Minibinder edits against a Glossina chromo domain-containing protein

Target, a chromo domain-containing protein from Glossina: MENLDENPQEYIVERVEGKRIVDGRVQYLLKWSGYDSSANTWEPVENLNCPDLVARFEETAFENEFLDEIEAESRQGLEPLKILGLTLIQKRLIFLMQWKDEEGLSFLTAAEAYSKYPQLVIKFYEERVMWDSDEEDDDAQSDNRFEI

Starting minibinder: PSSRTFKRVVRKLAKIIAKVFKRRGIKSEEKIEQIAKELFDMFGMSESEFKKFLRFVFKEIRKQ

All structures and effects on binding described here come from computation, not measurement.

1. With K12F, L13Q and F43V, predicted binding is much weaker than for the starting design, which serves as the reference. In the reference, binder Lys12 in helix 1 forms a salt bridge with target Glu73 and hydrogen-bonds to the backbone of target Leu105. Binder Leu13 rests against target Phe66 and Phe107, and binder Phe43 in helix 2 against target Thr87 and Phe146. The variant cannot be placed reliably, plausibly because it gives up a charge pair and hydrophobic bulk together.

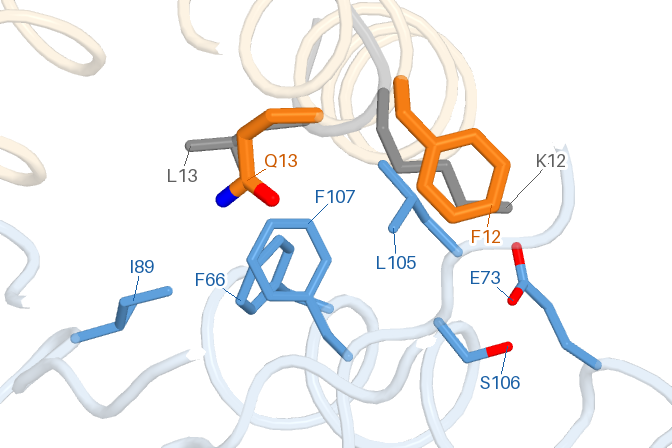
K12F and L13Q overlaid on the reference pose near target Phe66, Glu73 and Phe107, with old side chains gray, new ones orange and target residues blue. Throughout, dashed lines are the polar contacts of just the one model drawn; the text counts only contacts that most of the models share.

2. V9K, K12E and L13V are expected to reduce affinity sharply. These helix 1 edits put a charge where binder Val9 meets target Leu96, place an acid opposite target Glu73 and shorten binder Leu13. No dependable pose emerges; charge repulsion and poorer hydrophobic packing are likely contributors.

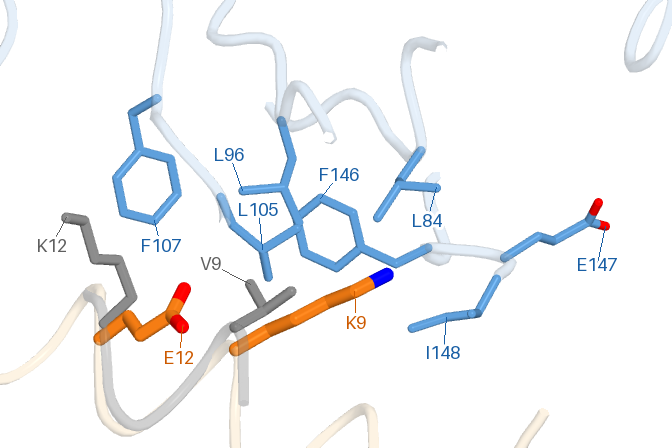
V9K and K12E with target Leu96, Leu105 and Phe107.

3. The predicted effect of S2G with R24K is strongly negative. Binder Arg24 in helix 1 pairs with both Glu58 and Glu65 of the target, whereas lysine keeps only the Glu65 bridge. Arginine's broader charged group may be better at spanning two acids, but S2G also removes a contact with target Ile148, so the cause is not isolated.

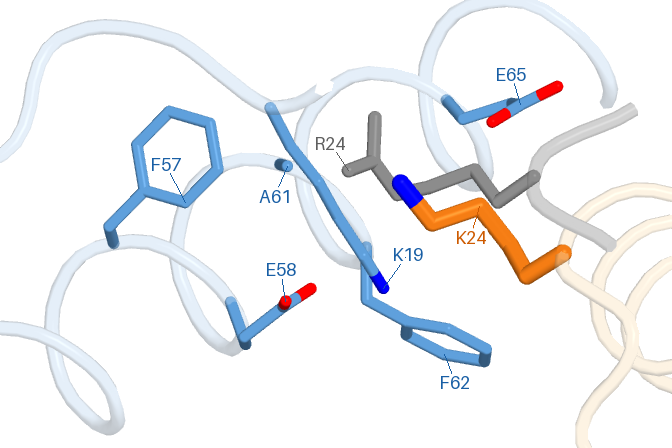
R24K with target Glu58, Phe62 and Glu65.

4. K19Q with F43V is predicted to be highly deleterious. Neutral glutamine cannot keep the salt bridge from binder Lys19 in helix 1 to target Glu69. Valine hardly reaches target Thr87 and Phe146, which the larger ring contacts. Either loss could account for the result.

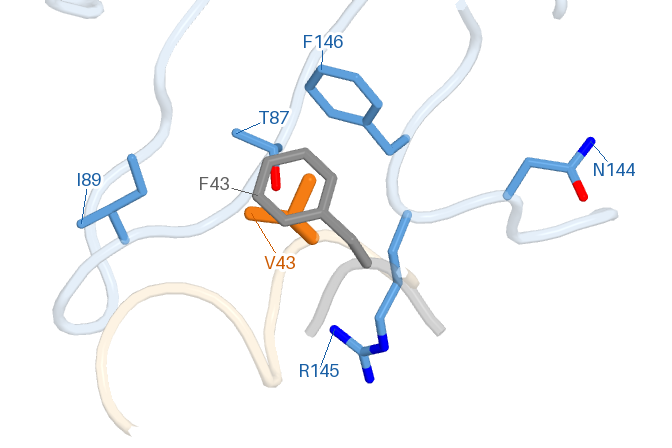
F43V with target Thr87, Ile89 and Phe146.

5. Predicted binding is weaker with R8L, K12R and M42I. In helix 1, binder Leu8 loses arginine's hydrogen bond to the backbone of target Glu102. Binder Arg12 still touches target Glu73 but lacks lysine's salt bridge and other contacts, suggesting that geometry matters here as well as charge. In helix 2, binder Ile42 engages target Thr87 and Ile89, apparently without compensating.

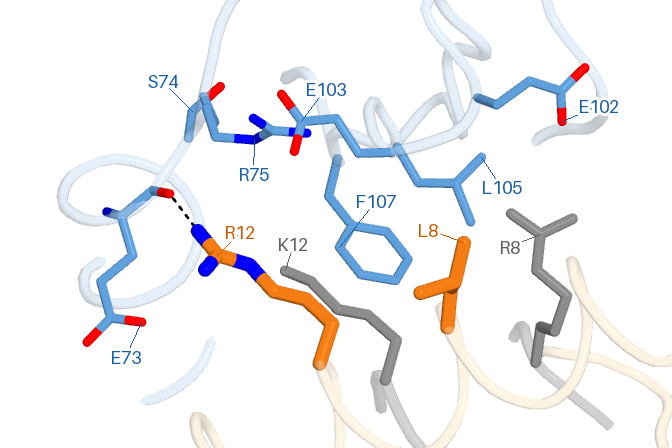
K12R and R8L with target Glu73, Glu102 and Leu105.

6. Together, V9I, I26K and F43Y have a large negative predicted effect. They enlarge the side chain facing target Leu96, charge a binder loop position near target Phe62 and add a hydroxyl to the ring beside target Thr87. With no reliable model of the complex, the contacts cannot show which matters.

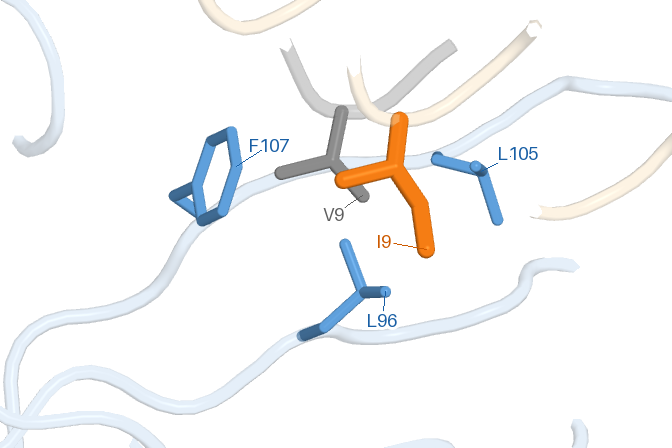
V9I with target Leu96, Leu105 and Phe107.

7. I16F and F43H are expected to reduce affinity greatly. Binder Ile16 in helix 1 fits among target Phe66, Glu69 and Phe107, where a rigid ring may be too bulky. Histidine also makes binder position 43 more polar. Both explanations are tentative, since the variant's placement is uncertain.

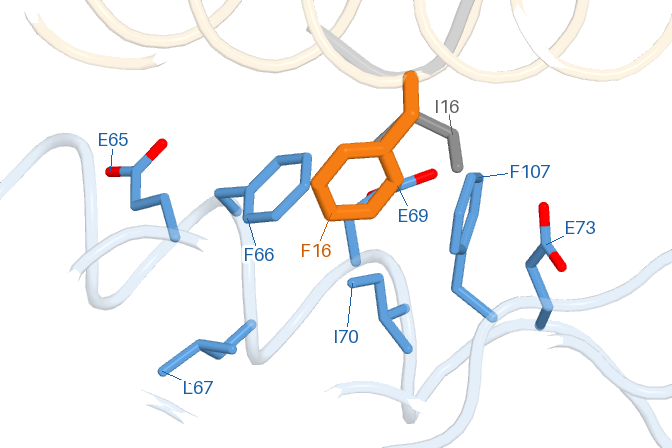
I16F overlaid on the reference pose, with target Phe66, Glu69 and Phe107.

8. R8N, R24Y and F43Y make predicted binding much weaker. The binder loses two arginines, one that bonds to the backbone of target Glu102 and one that pairs with target Glu58 and Glu65. No trustworthy pose results. Less positive charge probably suits this acidic target poorly, although the hydroxyl at binder position 43 may also contribute.

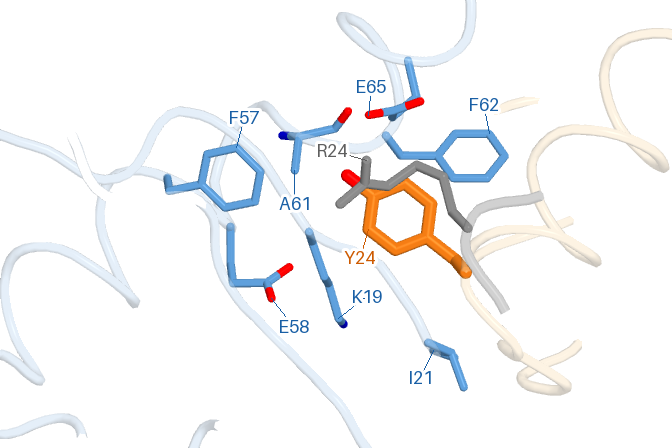
R24Y with target Glu58, Phe62 and Glu65.

9. The pair R23F and D41E is predicted to be strongly deleterious. Binder position 23 in helix 1 trades a salt bridge with target Glu69 for packing against target Glu65, and binder Arg8 loses its hydrogen bond to the target backbone. Binder position 41 makes no stable contact with either side chain, so the lost bridge seems the likelier cause.

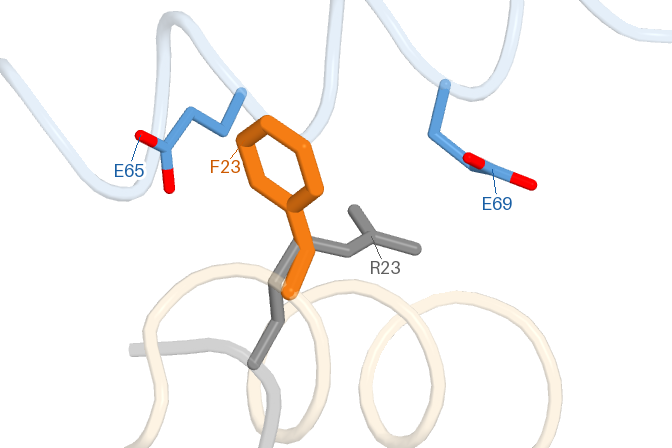
R23F with target Glu65 and Glu69.

10. For R8M, L13A and K19Y, the predicted effect is strongly negative. Helix 1 loses the positive groups that meet target Glu102 and Glu69, and alanine is probably too small to replace leucine against target Phe66 and Phe107. The variant has no well-defined binding mode in which to check this.

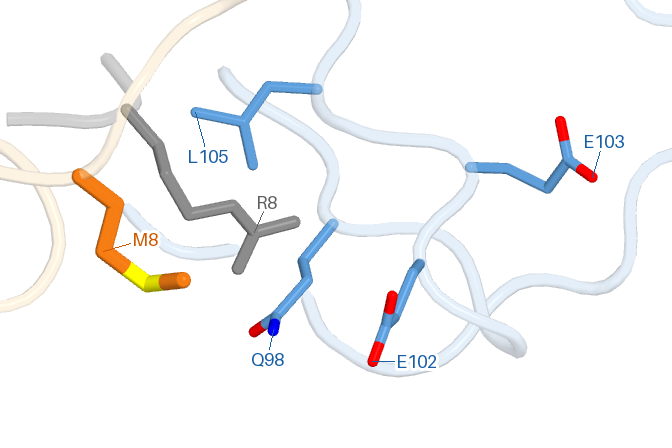
R8M with target Glu102, Glu103 and Leu105.

11. Predicted binding is far weaker with V20T and F43N. In the reference, binder Val20 in helix 1 lies against target Phe62 and Glu65. Both edits put polar groups at packing positions, which may be why no reliable pose is found. Every Phe43 replacement so far accompanies a large predicted loss, though always alongside other edits.

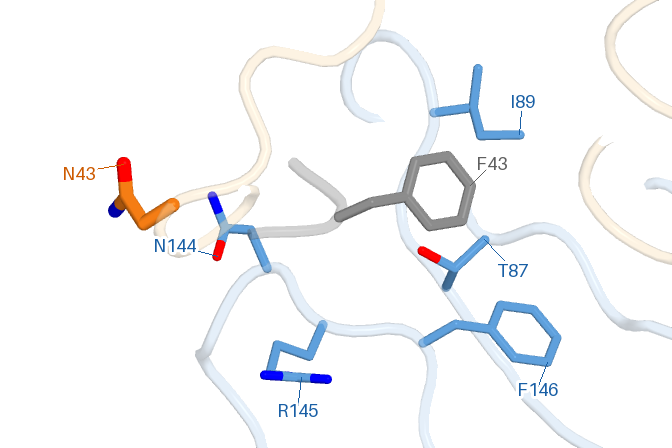
F43N overlaid on the reference pose, with target Thr87, Ile89 and Phe146.

12. S2R with T5G is expected to reduce affinity. Both binder positions lose contact with target Ile148, and the binder shifts. Its Lys12 lets go of target Leu105 and Phe107, while its Leu39 and Phe43 gain contacts with target Phe66 and Leu96, respectively. Glycine may also loosen the start of helix 1.

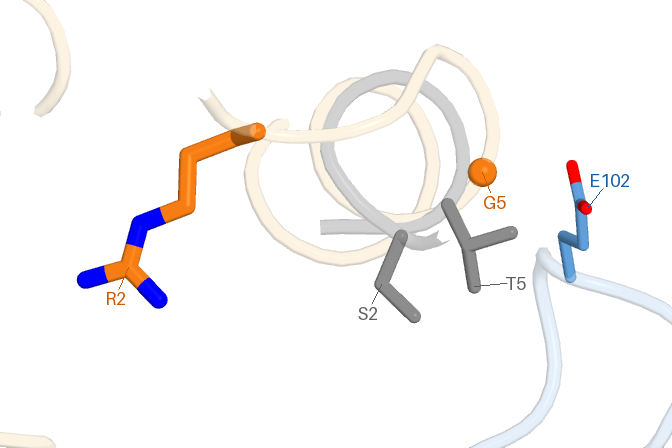
T5G and S2R with target Glu102, the reference binder overlaid on the new pose.

13. V9N, I35Y and L39K are predicted to be deleterious. In helix 2, binder Tyr35 gains a hydrogen bond and Lys39 a salt bridge, both with target Glu63. However, the pose moves: binder Asn9 leaves target Leu96, Lys39 lacks leucine's contact with target Phe62, and binder Lys12 loses its bridge to target Glu73. The new polar contacts apparently do not repay these losses.

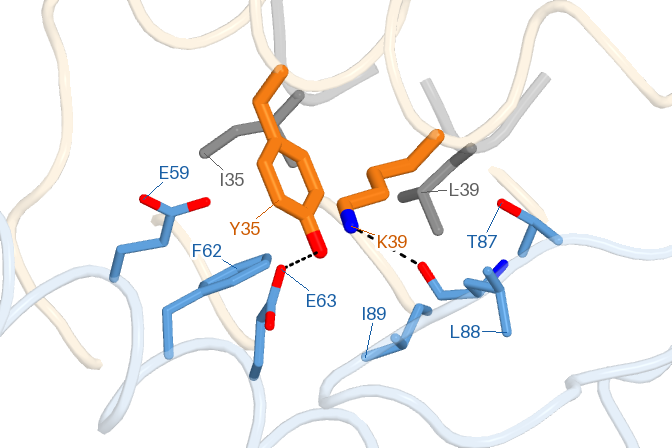
L39K and I35Y with target Phe62, Glu63 and Thr87, the reference binder overlaid on the new pose.

14. Combining K12G and R24K gives much weaker predicted binding. Glycine removes the side chain that holds target Glu73, Leu105 and Phe107, and it may destabilize helix 1. R24K could again cost the bridge to target Glu58, as in trial 3, but the pose is too uncertain to tell.

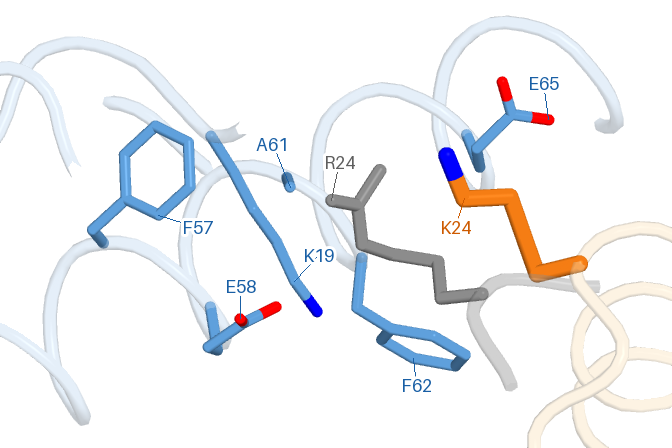
R24K beside target Glu58, Ala61, Phe62 and Glu65.

15. T5R, V9Y and I16L have a large negative predicted effect. Helix 1 takes on bulkier residues where it meets target Ile148 and Leu96, and different branching against target Phe66 and Phe107. A poorer steric fit is plausible, though the complex cannot be modelled with confidence.

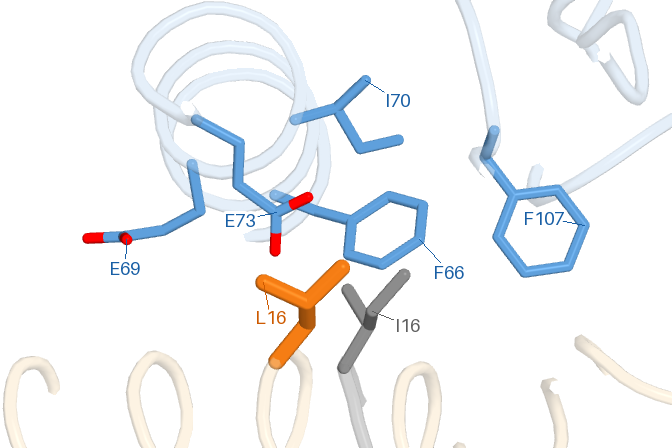
I16L with target Phe66, Glu69 and Phe107.

16. V20I with E38K is expected to enhance affinity greatly. Binder Ile20 keeps valine's contacts with target Phe62 and Glu65 and, with one more carbon, also reaches Phe66 and Glu69. In helix 2, binder Lys38 replaces an acid lying close to target Glu59 and forms a salt bridge with that glutamate. Binder Arg4 and Arg23 gain bridges to target Glu102 and Glu65, respectively, while binder Arg8 loses its hydrogen bond. Fuller packing and relief of repulsion may both help, but neither edit is tested alone. This variant becomes the reference.

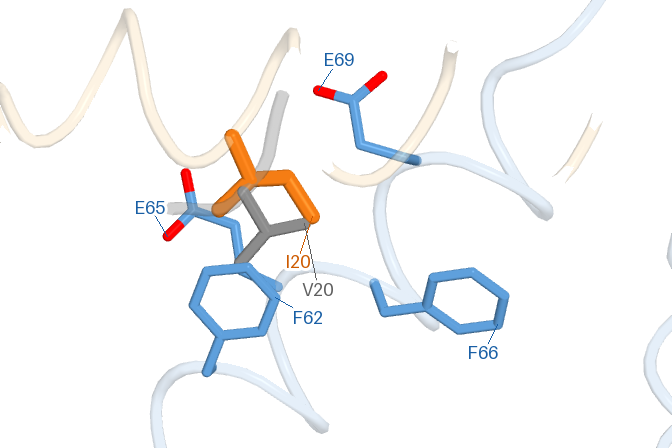
V20I with target Phe62, Glu65, Phe66 and Glu69.

17. Adding P1M, F6A and Q34R makes predicted binding stronger. The two edits near the binder's N-terminus remove contacts with the target's last residues, Glu147 and Ile148, and binder Arg34 in helix 2 only grazes target Ala55 and Glu59. The contacts do not explain the gain, though extra positive charge near an acidic patch might help. All three edits are carried into the reference.

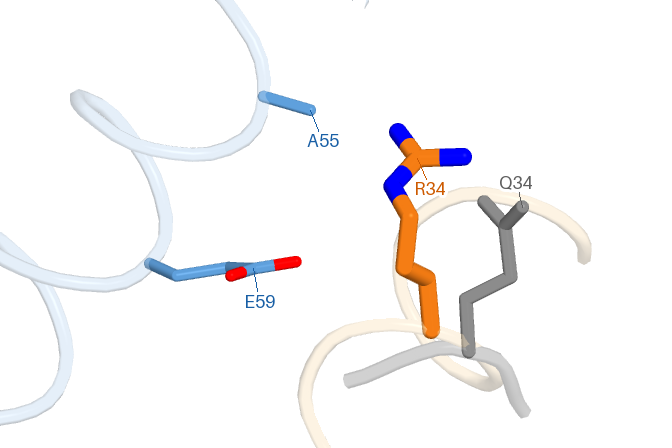
Q34R with target Ala55 and Glu59.

18. The predicted effect of G25L, I32M and M42I is negative. Binder positions 25, in the loop, and 32, in helix 2, make no lasting target contact before or after. Binder Ile42 keeps methionine's backbone hydrogen bond to target Thr87 and its packing with Ile89, but leans on Thr87 instead of target Glu63. The bridge from binder Arg4 to target Glu102 also disappears, as does some packing against target Phe62 and Phe66. Flexible methionine may fit better, consistent with trial 5, although neither trial isolates M42I.

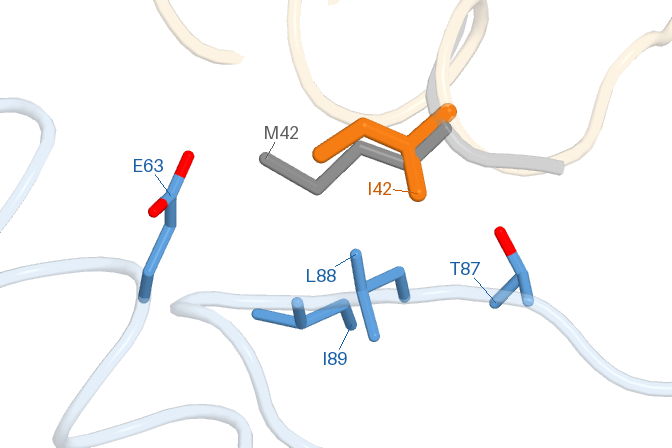
M42I with target Glu63, Thr87 and Ile89.

The best design overall is that of trial 17. It carries P1M, F6A, V20I, Q34R and E38K, and its predicted binding is much stronger than that of the starting design, with a confidently modelled interface.

Final minibinder: MSSRTAKRVVRKLAKIIAKIFKRRGIKSEEKIERIAKKLFDMFGMSESEFKKFLRFVFKEIRKQ

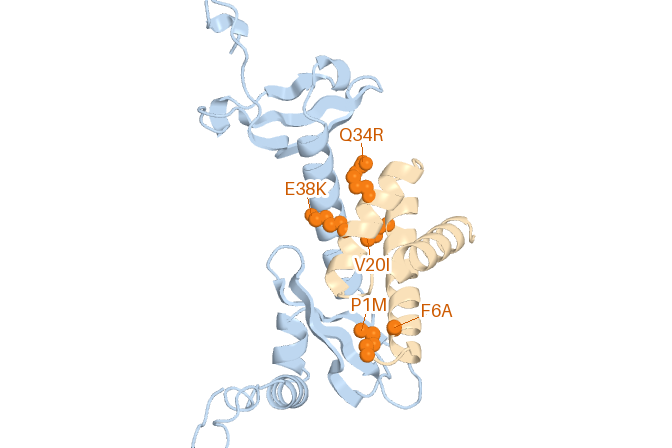
The whole final complex, with the target pale blue, the binder pale orange and side chains that differ from the start as orange spheres.

For this target, the predictions favor a hydrophobic binder face bordered by positive charges. Binder Leu13, Ile16, Ile17, Ile20 and Phe21 in helix 1, with Ile35, Leu39 and Phe43 in helix 2, cover target Phe62, Phe66 and Phe107. Binder Val9 adds a small nonpolar contact with target Leu96, and binder Met42 and Phe43 meet the target strand bearing Thr87 and Ile89.

Around that face, the models favor long basic side chains opposite the target's glutamates: binder Arg4 for Glu102, Lys12 for Glu73, Lys19, Arg23 and Arg24 for the Glu65 and Glu69 pair, and Lys38 for Glu59 and Glu63. Contacts from binder positions 1 and 6 appear dispensable.

The predictions disfavor removing those positive charges, placing acids opposite target glutamates, shrinking the hydrophobic residues or making them polar, and putting aromatic rings at binder positions 9 and 16. Because every trial combines edits, these preferences are firmer as a pattern than at any single position.